A nanobody against a putative bacterial monooxygenase

The target was a putative bacterial monooxygenase, or possibly one domain of it, with this sequence: MAREKHFDVIVIGGGQSGLAVGYYLRRTGLSYVILDDQEKAGGAWLQTWDSLKLFSPAEHSSLPGWVMPKDTEEYPRKDHVIQYLKDYEVRYKLPIERPVSVMGVQKHQQLFTLETSRGEYSSKAAGQCNRHMEKSLYS

The starting binder was a nanobody: QVQLVESGGGLVQAGGSLRLSCAASGSIASVEFLGWYRQAPGKQRELVAAIISTPFTIYADSVKGRFTLSRDNAKNTVYLQMNSLKPEDTAVYYCNVGDSGSYWGQGTQVTVSS

Predicted structure:
């Protein structure tokens, strides 16, 4: 039998949106996990060009609870943003499982069942945070 | 700091309903966490319901299907509609928004008689 993985909330995606949701879930007392299909932290930034910079200073691109440290340049570079996201996960001890790809979501009688590359997960709530800055709740 | 004022509590018989309000002193339109907690005598404060980074709305198991969380950004107010109340819902109810987790007001008492 596969090991059961059951949580109050499952967050799909470990990019900026997923980490922000995870930050706030810490204050709820609910059990939760963030499932991310990337090999490492960085979300969408892992797939961008090395020369890409944010459009604004680091302090305006920060996730909740911790202002992004300044880069050596005025505008943060790709690597600086990726390091910030890595450090953010560690700072708040976010429960992230990586890599885990979610291939299907079913809902029966108030329970979500997620088919993943690492077996079946279940939860009372699930939300997709793996689109750039977009969030949704599957029902 | 955004100040929060809870209201709408009271004494109600089991099976009854109450609507709690949380009025904020500033805009809540961009706030990514809006929650209600409760604390019964001798117990720790516990989550009742929360809106997290819209569209997540999460309820404790003990209230799911009975309580409904909503917001009115124009009035900077968060509501908790409590239906089918039970004696075990008796507690002081507190709202909490954003990163204001270290600030707890007086709350509003809800007492459900059997």
């Amino acid at each position: 039998m596969a090991r059961e993985k059951h949580f109050d909330v499952i967050v799909i995606g470990g990019g900026q949106s997923g980490l922000a949701v995870g930050y706030y879930l810490r204050r709820t007392g609910l059990s939760y996990v963030i499932l991310d299909d990337q090999e490492k932290a960085g979300g969408a930034w892992l797939q961008t060009w090395d020369s890409l910079k944010l459009f604004s200073p680091a302090e305006h691109s920060s996730l909740p609870g911790w202002v992004m440290p300044k880069d050596t340049e005025e505008y943060p570079r790709k690597d600086h943003v990726i390091q910030y996201l890595k450090d953010y996960e560690v700072r708040y001890k976010l429960p992230i499982e990586r890599p885990v790809s979610v291939m299907g979501v079913q809902k029966h009688q108030q329970l979500f069942t997620l088919e993943t590359s690492r077996g079946e997960y279940s939860s009372k709530a699930a939300g997709q945070c793996n689109r750039h800055m977009e969030k949704s709740l599957y029902s | 700091q955004v100040q929060l004022v809870e209201s709408g509590g009271g004494l109600v018989q089991a099976g009854g309903s109450l609507r709690l309000s949380c009025a904020a002193s500033g805009s809540i339109a961009s706030v990514e966490f809006l929650g209600w907690y409760r604390q019964a005598p001798g117990k720790q404060r516990e989550l009742v319901a929360a809106i997290i980074s819209t569209p997540f709305t999460i309820y404790a198991d003990s209230v799911k299907g009975r309580f409904t969380l909503s917001r009115d950004n124009a009035k900077n107010t968060v509501y908790l509609q409590m239906n089918s109340l039970k004696p075990e819902d008796t507690a002081v109810y507190y709202c909490n928004v954003g990163d204001s987790g270290s600030y707890w007001g007086q709350g509003t008492q809800v007492t459900v008689s059997s």

Residues are numbered sequentially along each chain, not by an antibody scheme. The site centred on a target helix bearing Ala20, Val21, Tyr24, Leu25, Arg27 and Thr28, bordered by strand residues Val9 and Ala125 to Gly127 and loop residues Leu30 and Lys124. The nanobody met it with all three binding loops (CDR1 to CDR3) and part of its framework. All structures and binding effects here were computed, and would need experiments to confirm them.

The first step, F33W, enlarged a CDR1 phenylalanine that rested on the target's Tyr24. It was predicted to weaken binding greatly. The variant could not be placed reliably, so poor fit of the bulkier ring was only a possible explanation.

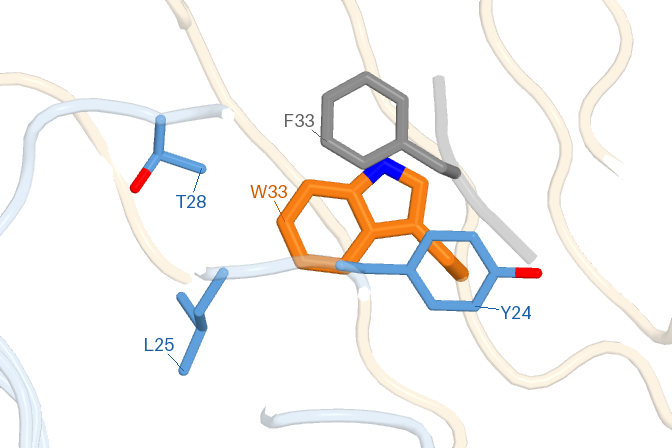
F33W beside target Tyr24, Leu25 and Thr28, with the old side chain gray, the new one orange and target residues blue. Each close-up shows one of several predicted models, with close polar atoms joined by dashes; the text goes by what most predictions agree on, which may be fewer bonds.

Step two, S53L, replaced a CDR2 serine lying against the target's Lys135. The mutation was expected to help, and became part of the running best. Leu53 met the target's Ala20 and Val21, probably covering nonpolar surface that a small polar serine could not. The binder's Glu32 also gained a hydrogen bond to Tyr24, while its Asp99 lost contact with Tyr23.

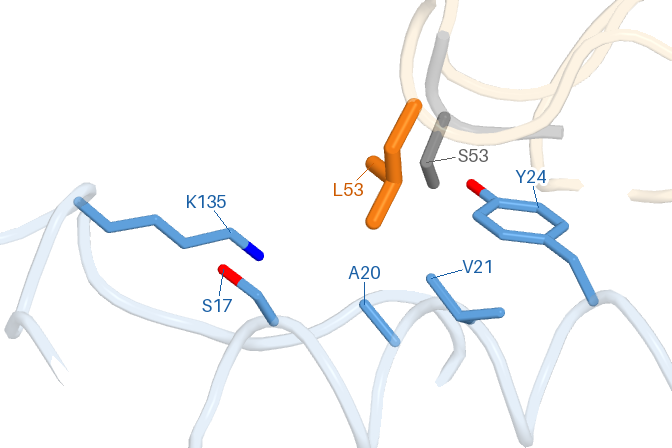
S53L with target Ala20, Val21 and Lys135.

Step three combined E32F and L53R. In CDR1, Glu32 had both touched and hydrogen-bonded to target Tyr24, while Leu53 covered Ala20 and Val21. The pair was expected to hurt badly. Phe32 reached Ala20 and Tyr24 without the hydrogen bond, and Arg53 found no lasting partner. Either the lost bond or a charge beside a nonpolar patch could have been responsible.

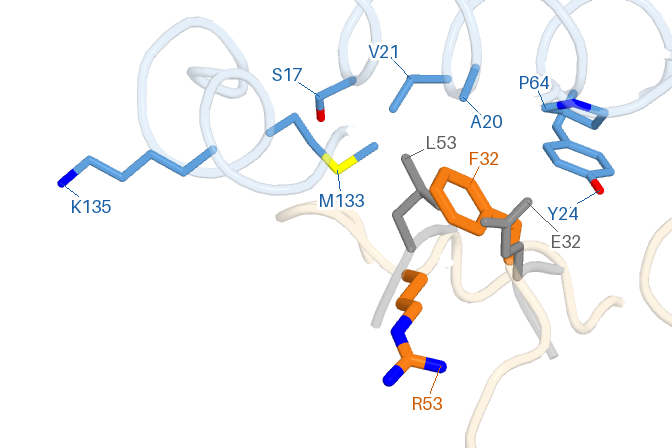
E32F and L53R with target Ala20, Val21 and Tyr24.

In step four, L53F put an aromatic ring in place of the leucine on target Ala20 and Val21. This was predicted to weaken binding. Phe53 kept both contacts and added Lys135, while the binder's Ile58 shifted from target Val9 to Leu30. The larger ring may have changed how the loop sat.

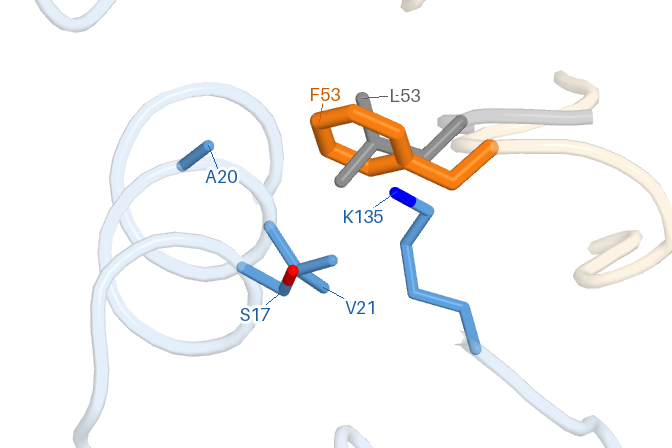
L53F with target Ala20, Val21 and Lys135.

Step five paired F33W with L53I. Phe33 by then touched target Tyr24 and Arg27, and Leu53 still lay on Ala20 and Val21. Together the mutations were predicted to weaken binding sharply. Both new residues kept those partners, and Trp33 added Thr28, but the framework lost Tyr37's hydrogen bond to the Arg27 backbone and Leu47's contact with Leu30. Tryptophan may have wedged the surfaces apart, consistent with step one, though isoleucine's share was unknown.

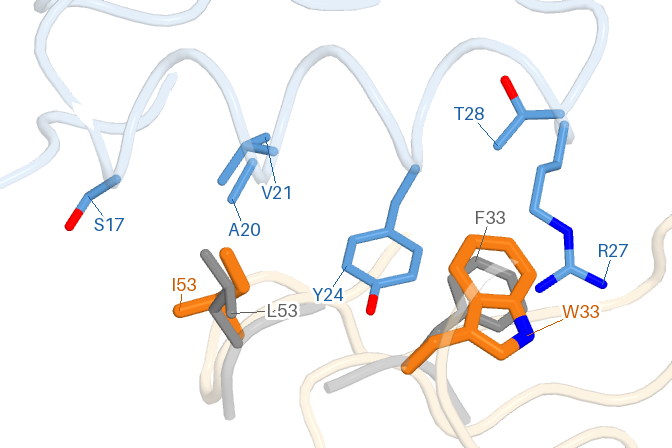
F33W and L53I with target Ala20, Val21, Tyr24, Arg27 and Thr28.

Step six introduced F56T and G98L. Phe56 of CDR2 had nestled among target Val9, Val21, Ala126 and Gly127, and Gly98 of CDR3 had hydrogen-bonded through its backbone to Arg27. The combination was expected to hurt severely, and gave no dependable model of the complex. Losing a ring that bridged helix and strands was a plausible cause, although it was not tested alone.

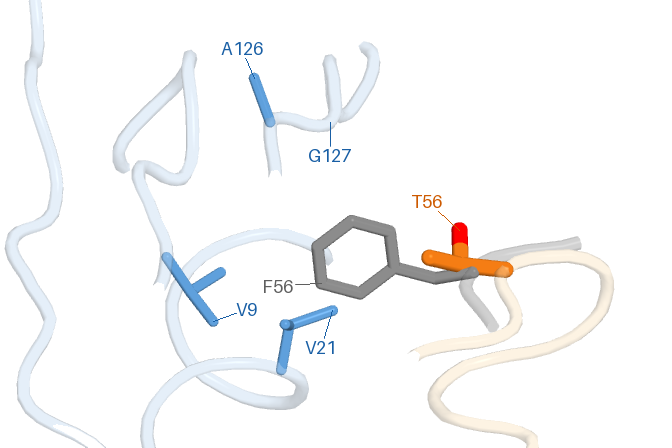
F56T, laid onto the earlier design's pose, with target Val9, Val21, Ala126 and Gly127.

In step seven, I52L moved the branch point of a CDR2 side chain touching target Val21, Tyr24 and Leu25. It was predicted to weaken binding. Leu52 retained only Val21, and the binder's Phe33 and Leu53 lost Arg27 and Ala20, respectively. Since the two isomers are similarly hydrophobic, shape probably made the difference.

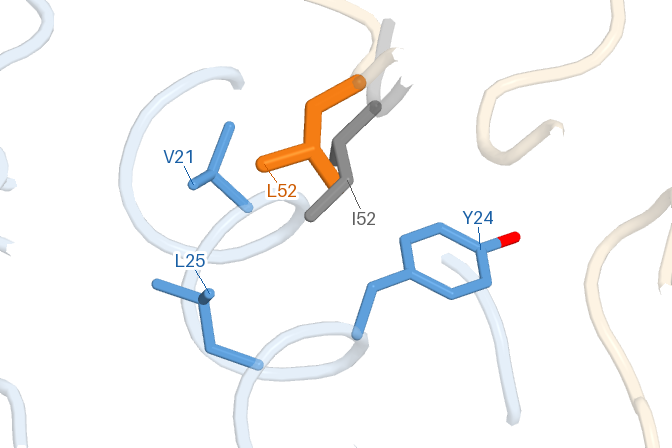
I52L with target Val21, Tyr24 and Leu25.

Step eight, N96Q, lengthened a CDR3 side chain that hydrogen-bonded to target Arg27. The mutation was expected to hurt. Gln96 only grazed the arginine, suggesting that the extra methylene carried the amide out of bonding position.

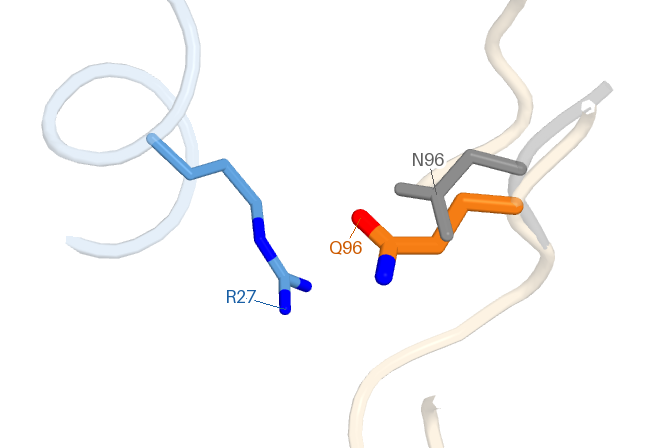
N96Q with target Arg27.

Step nine joined F33V and L53F, shrinking the residue on target Tyr24 and Arg27 and enlarging the one on Ala20 and Val21. The pair was predicted to weaken binding greatly, and no convincing placement emerged. Because L53F alone had cost less, removal of the Phe33 ring probably added to the damage.

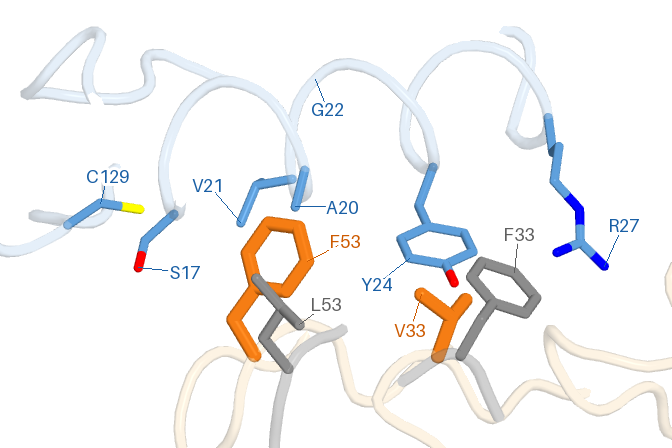
F33V and L53F, laid onto the earlier design's pose, with target Ala20, Val21, Tyr24 and Arg27.

Step ten, P55T, replaced a CDR2 proline that had no persistent target contact. It was predicted to strengthen binding and joined S53L in the running best. Thr55 had no regular partner either, but Leu53 now reached target Tyr24 and the binder's Ser100 hydrogen-bonded to the backbone of target Gly65, while Ile58 left Val9. Releasing proline's backbone constraint may have let the loop settle differently.

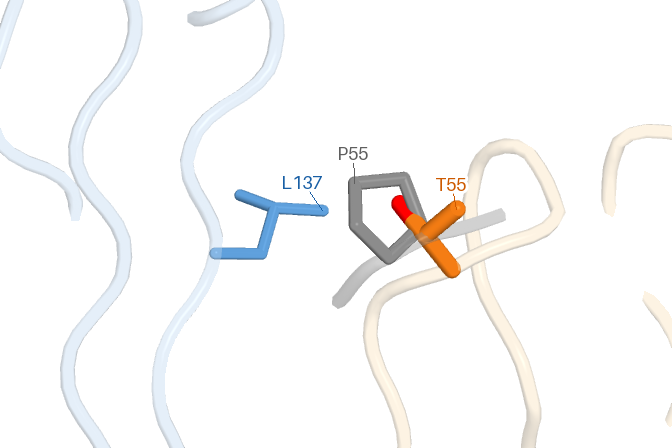
P55T with target Leu137.

Step eleven combined I58V and G98L. Ile58 of CDR2 had lain on target Thr28 and Leu30, and the Gly98 backbone had bonded to Arg27. The pair was expected to help, and both mutations were carried forward. Val58 kept only Leu30, whereas Leu98 exchanged the hydrogen bond for packing against Tyr24 and Arg27. The binder's Asp99 and Ser100 also lost hydrogen bonds. New packing may have outweighed these losses, but neither mutation could be credited alone.

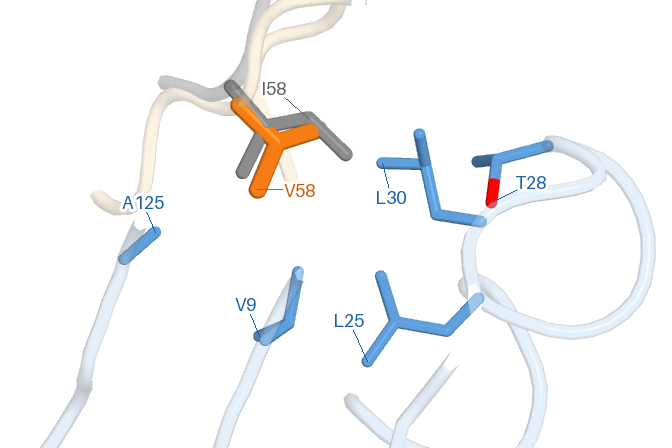
I58V with target Val9, Leu25, Thr28 and Leu30.

In step twelve, F56Q and Y59G removed two CDR2 rings, one set among target Val9, Val21, Ala126 and Gly127, the other just brushing Leu30. This was expected to hurt greatly. The binder's position became uncertain, as in step six, again suggesting that a polar residue at position 56 suited its nonpolar surroundings poorly. Glycine could also have loosened the backbone.

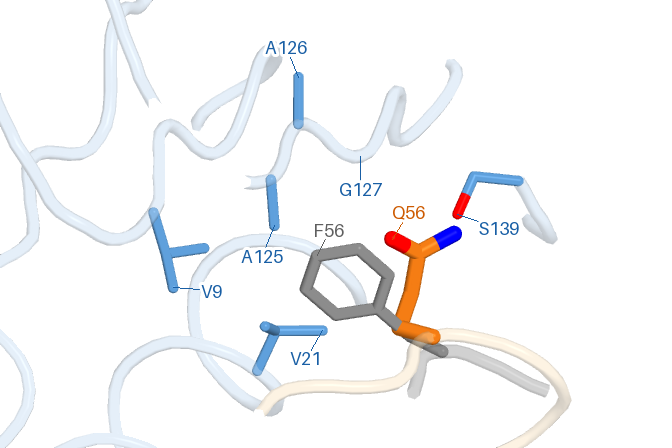
F56Q, laid onto the earlier design's pose, with target Val9, Val21, Ala126 and Gly127.

Step thirteen brought I52F and Y59R. Ile52 had fitted against target Val21, Tyr24 and Leu25, while Tyr59 skimmed Leu30. The mutations were predicted to weaken binding severely, and left no trustworthy arrangement to inspect. Crowding at position 52 seemed plausible, but the new charge could not be excluded.

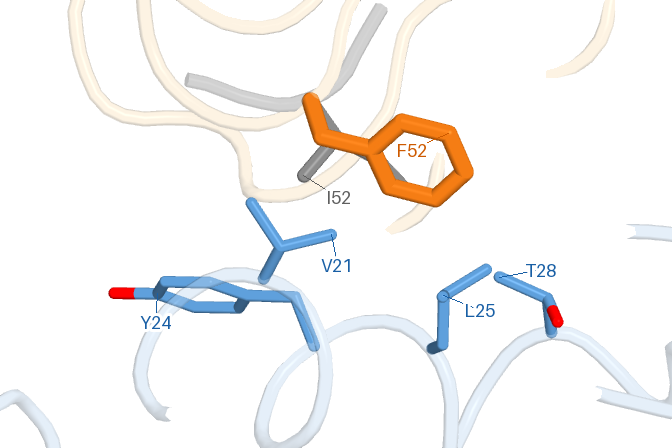
I52F with target Val21, Tyr24, Leu25 and Thr28.

Step fourteen applied L53F to the updated running best, whose Leu53 touched target Ser17, Ala20, Val21 and Tyr24. Once more it was expected to hurt. Phe53 reached only Ala20 and Val21, and the binder's Ser102 lost a hydrogen bond to Arg27. A flat ring apparently followed this helix less well than leucine.

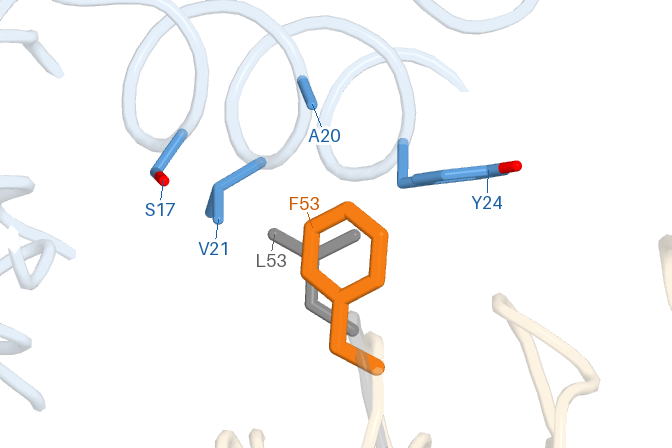
L53F with target Ser17, Ala20, Val21 and Tyr24.

Step fifteen, Y59F, removed the hydroxyl from a tyrosine in marginal contact with target Leu30. Predicted binding was essentially unchanged, and the running best stood. Phe59 remained just as peripheral, so the hydroxyl probably contributed little.

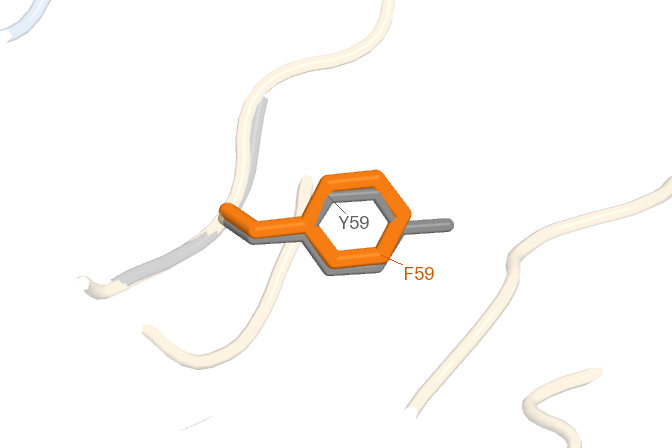
Y59F, with no target residue near enough to be drawn.

Step sixteen changed CDR1 with S30N and E32D. The binder's Ser30 had no stable target contact, while Glu32 lay against Tyr24 and hydrogen-bonded to it. The pair was predicted to weaken binding. Asn30 stayed unengaged and Asp32 kept both interactions, but Leu53, Phe56 and Ser102 lost target Ser17, Ala126 and Arg27, respectively. Holding Tyr24 with a shorter side chain may have shifted the binder, though the mutations were not separated.

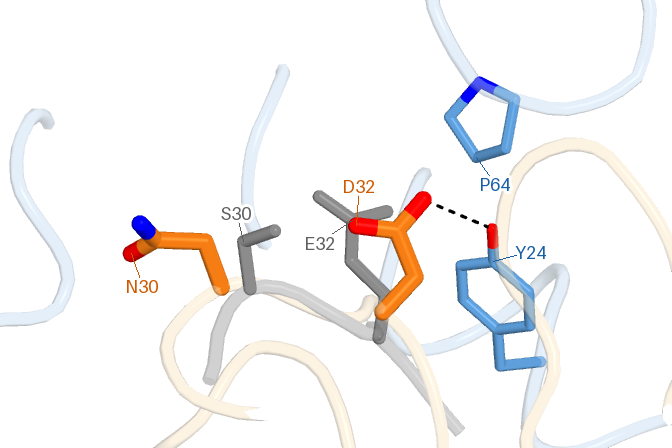
S30N and E32D with target Tyr24 and Pro64.

Step seventeen coupled T57I, at a CDR2 position without a consistent target contact, with L98G, removing the leucine on target Tyr24 and Arg27. The pair was expected neither to help nor to hurt, and was not kept. Ile57 gained no partner, and Gly98 recovered its backbone bond to Arg27 while Asn96 and Ser102 lost their bonds to that residue. Leu98 thus seemed dispensable, unless Ile57 compensated in a way the contacts did not explain.

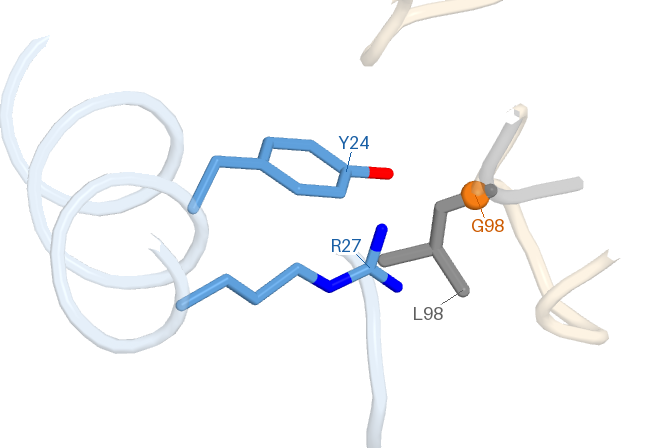
L98G with target Tyr24 and Arg27.

The best design overall came from step eleven and carried S53L, P55T, I58V and G98L. Together these were predicted to strengthen binding greatly over the start, with a confidently modelled interface. Its sequence was: QVQLVESGGGLVQAGGSLRLSCAASGSIASVEFLGWYRQAPGKQRELVAAIILTTFTVYADSVKGRFTLSRDNAKNTVYLQMNSLKPEDTAVYYCNVLDSGSYWGQGTQVTVSS

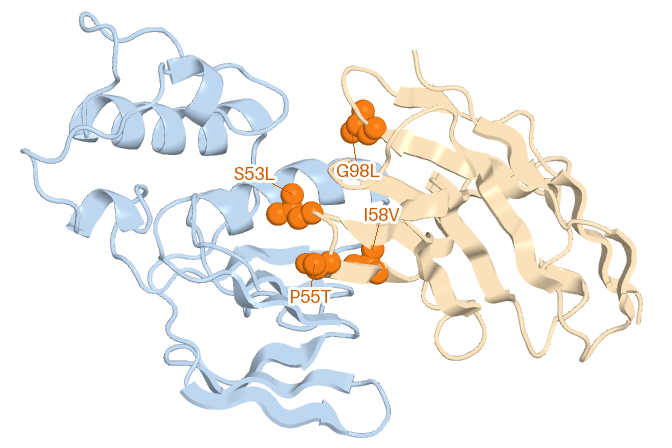
The final complex, with the target pale blue, the binder pale orange and side chains that differ from the start as orange spheres.

The predictions favored a closely fitted hydrophobic CDR2: Ile52 on target Val21, Tyr24 and Leu25, Leu53 along the helix from Ser17 to Tyr24, and Phe56 between helix and strands, with threonine preferred to proline at position 55. Around target Tyr24 and Arg27 they favored the Phe33 ring and hydrogen bonds from Glu32 and Asn96. Val58 and Leu98 were favored as a pair, and position 59 accepted tyrosine or phenylalanine. The framework contacts of Tyr37 and Leu47, and the salt bridge from Asp61 to target Lys124, were present but never varied. The predictions argued against tryptophan at 33, leucine at 52, phenylalanine at 53 and glutamine at 96, and, on the weaker evidence of paired mutations, against a small residue at 33, extra bulk at 52, a charge at 53 or a polar residue at 56.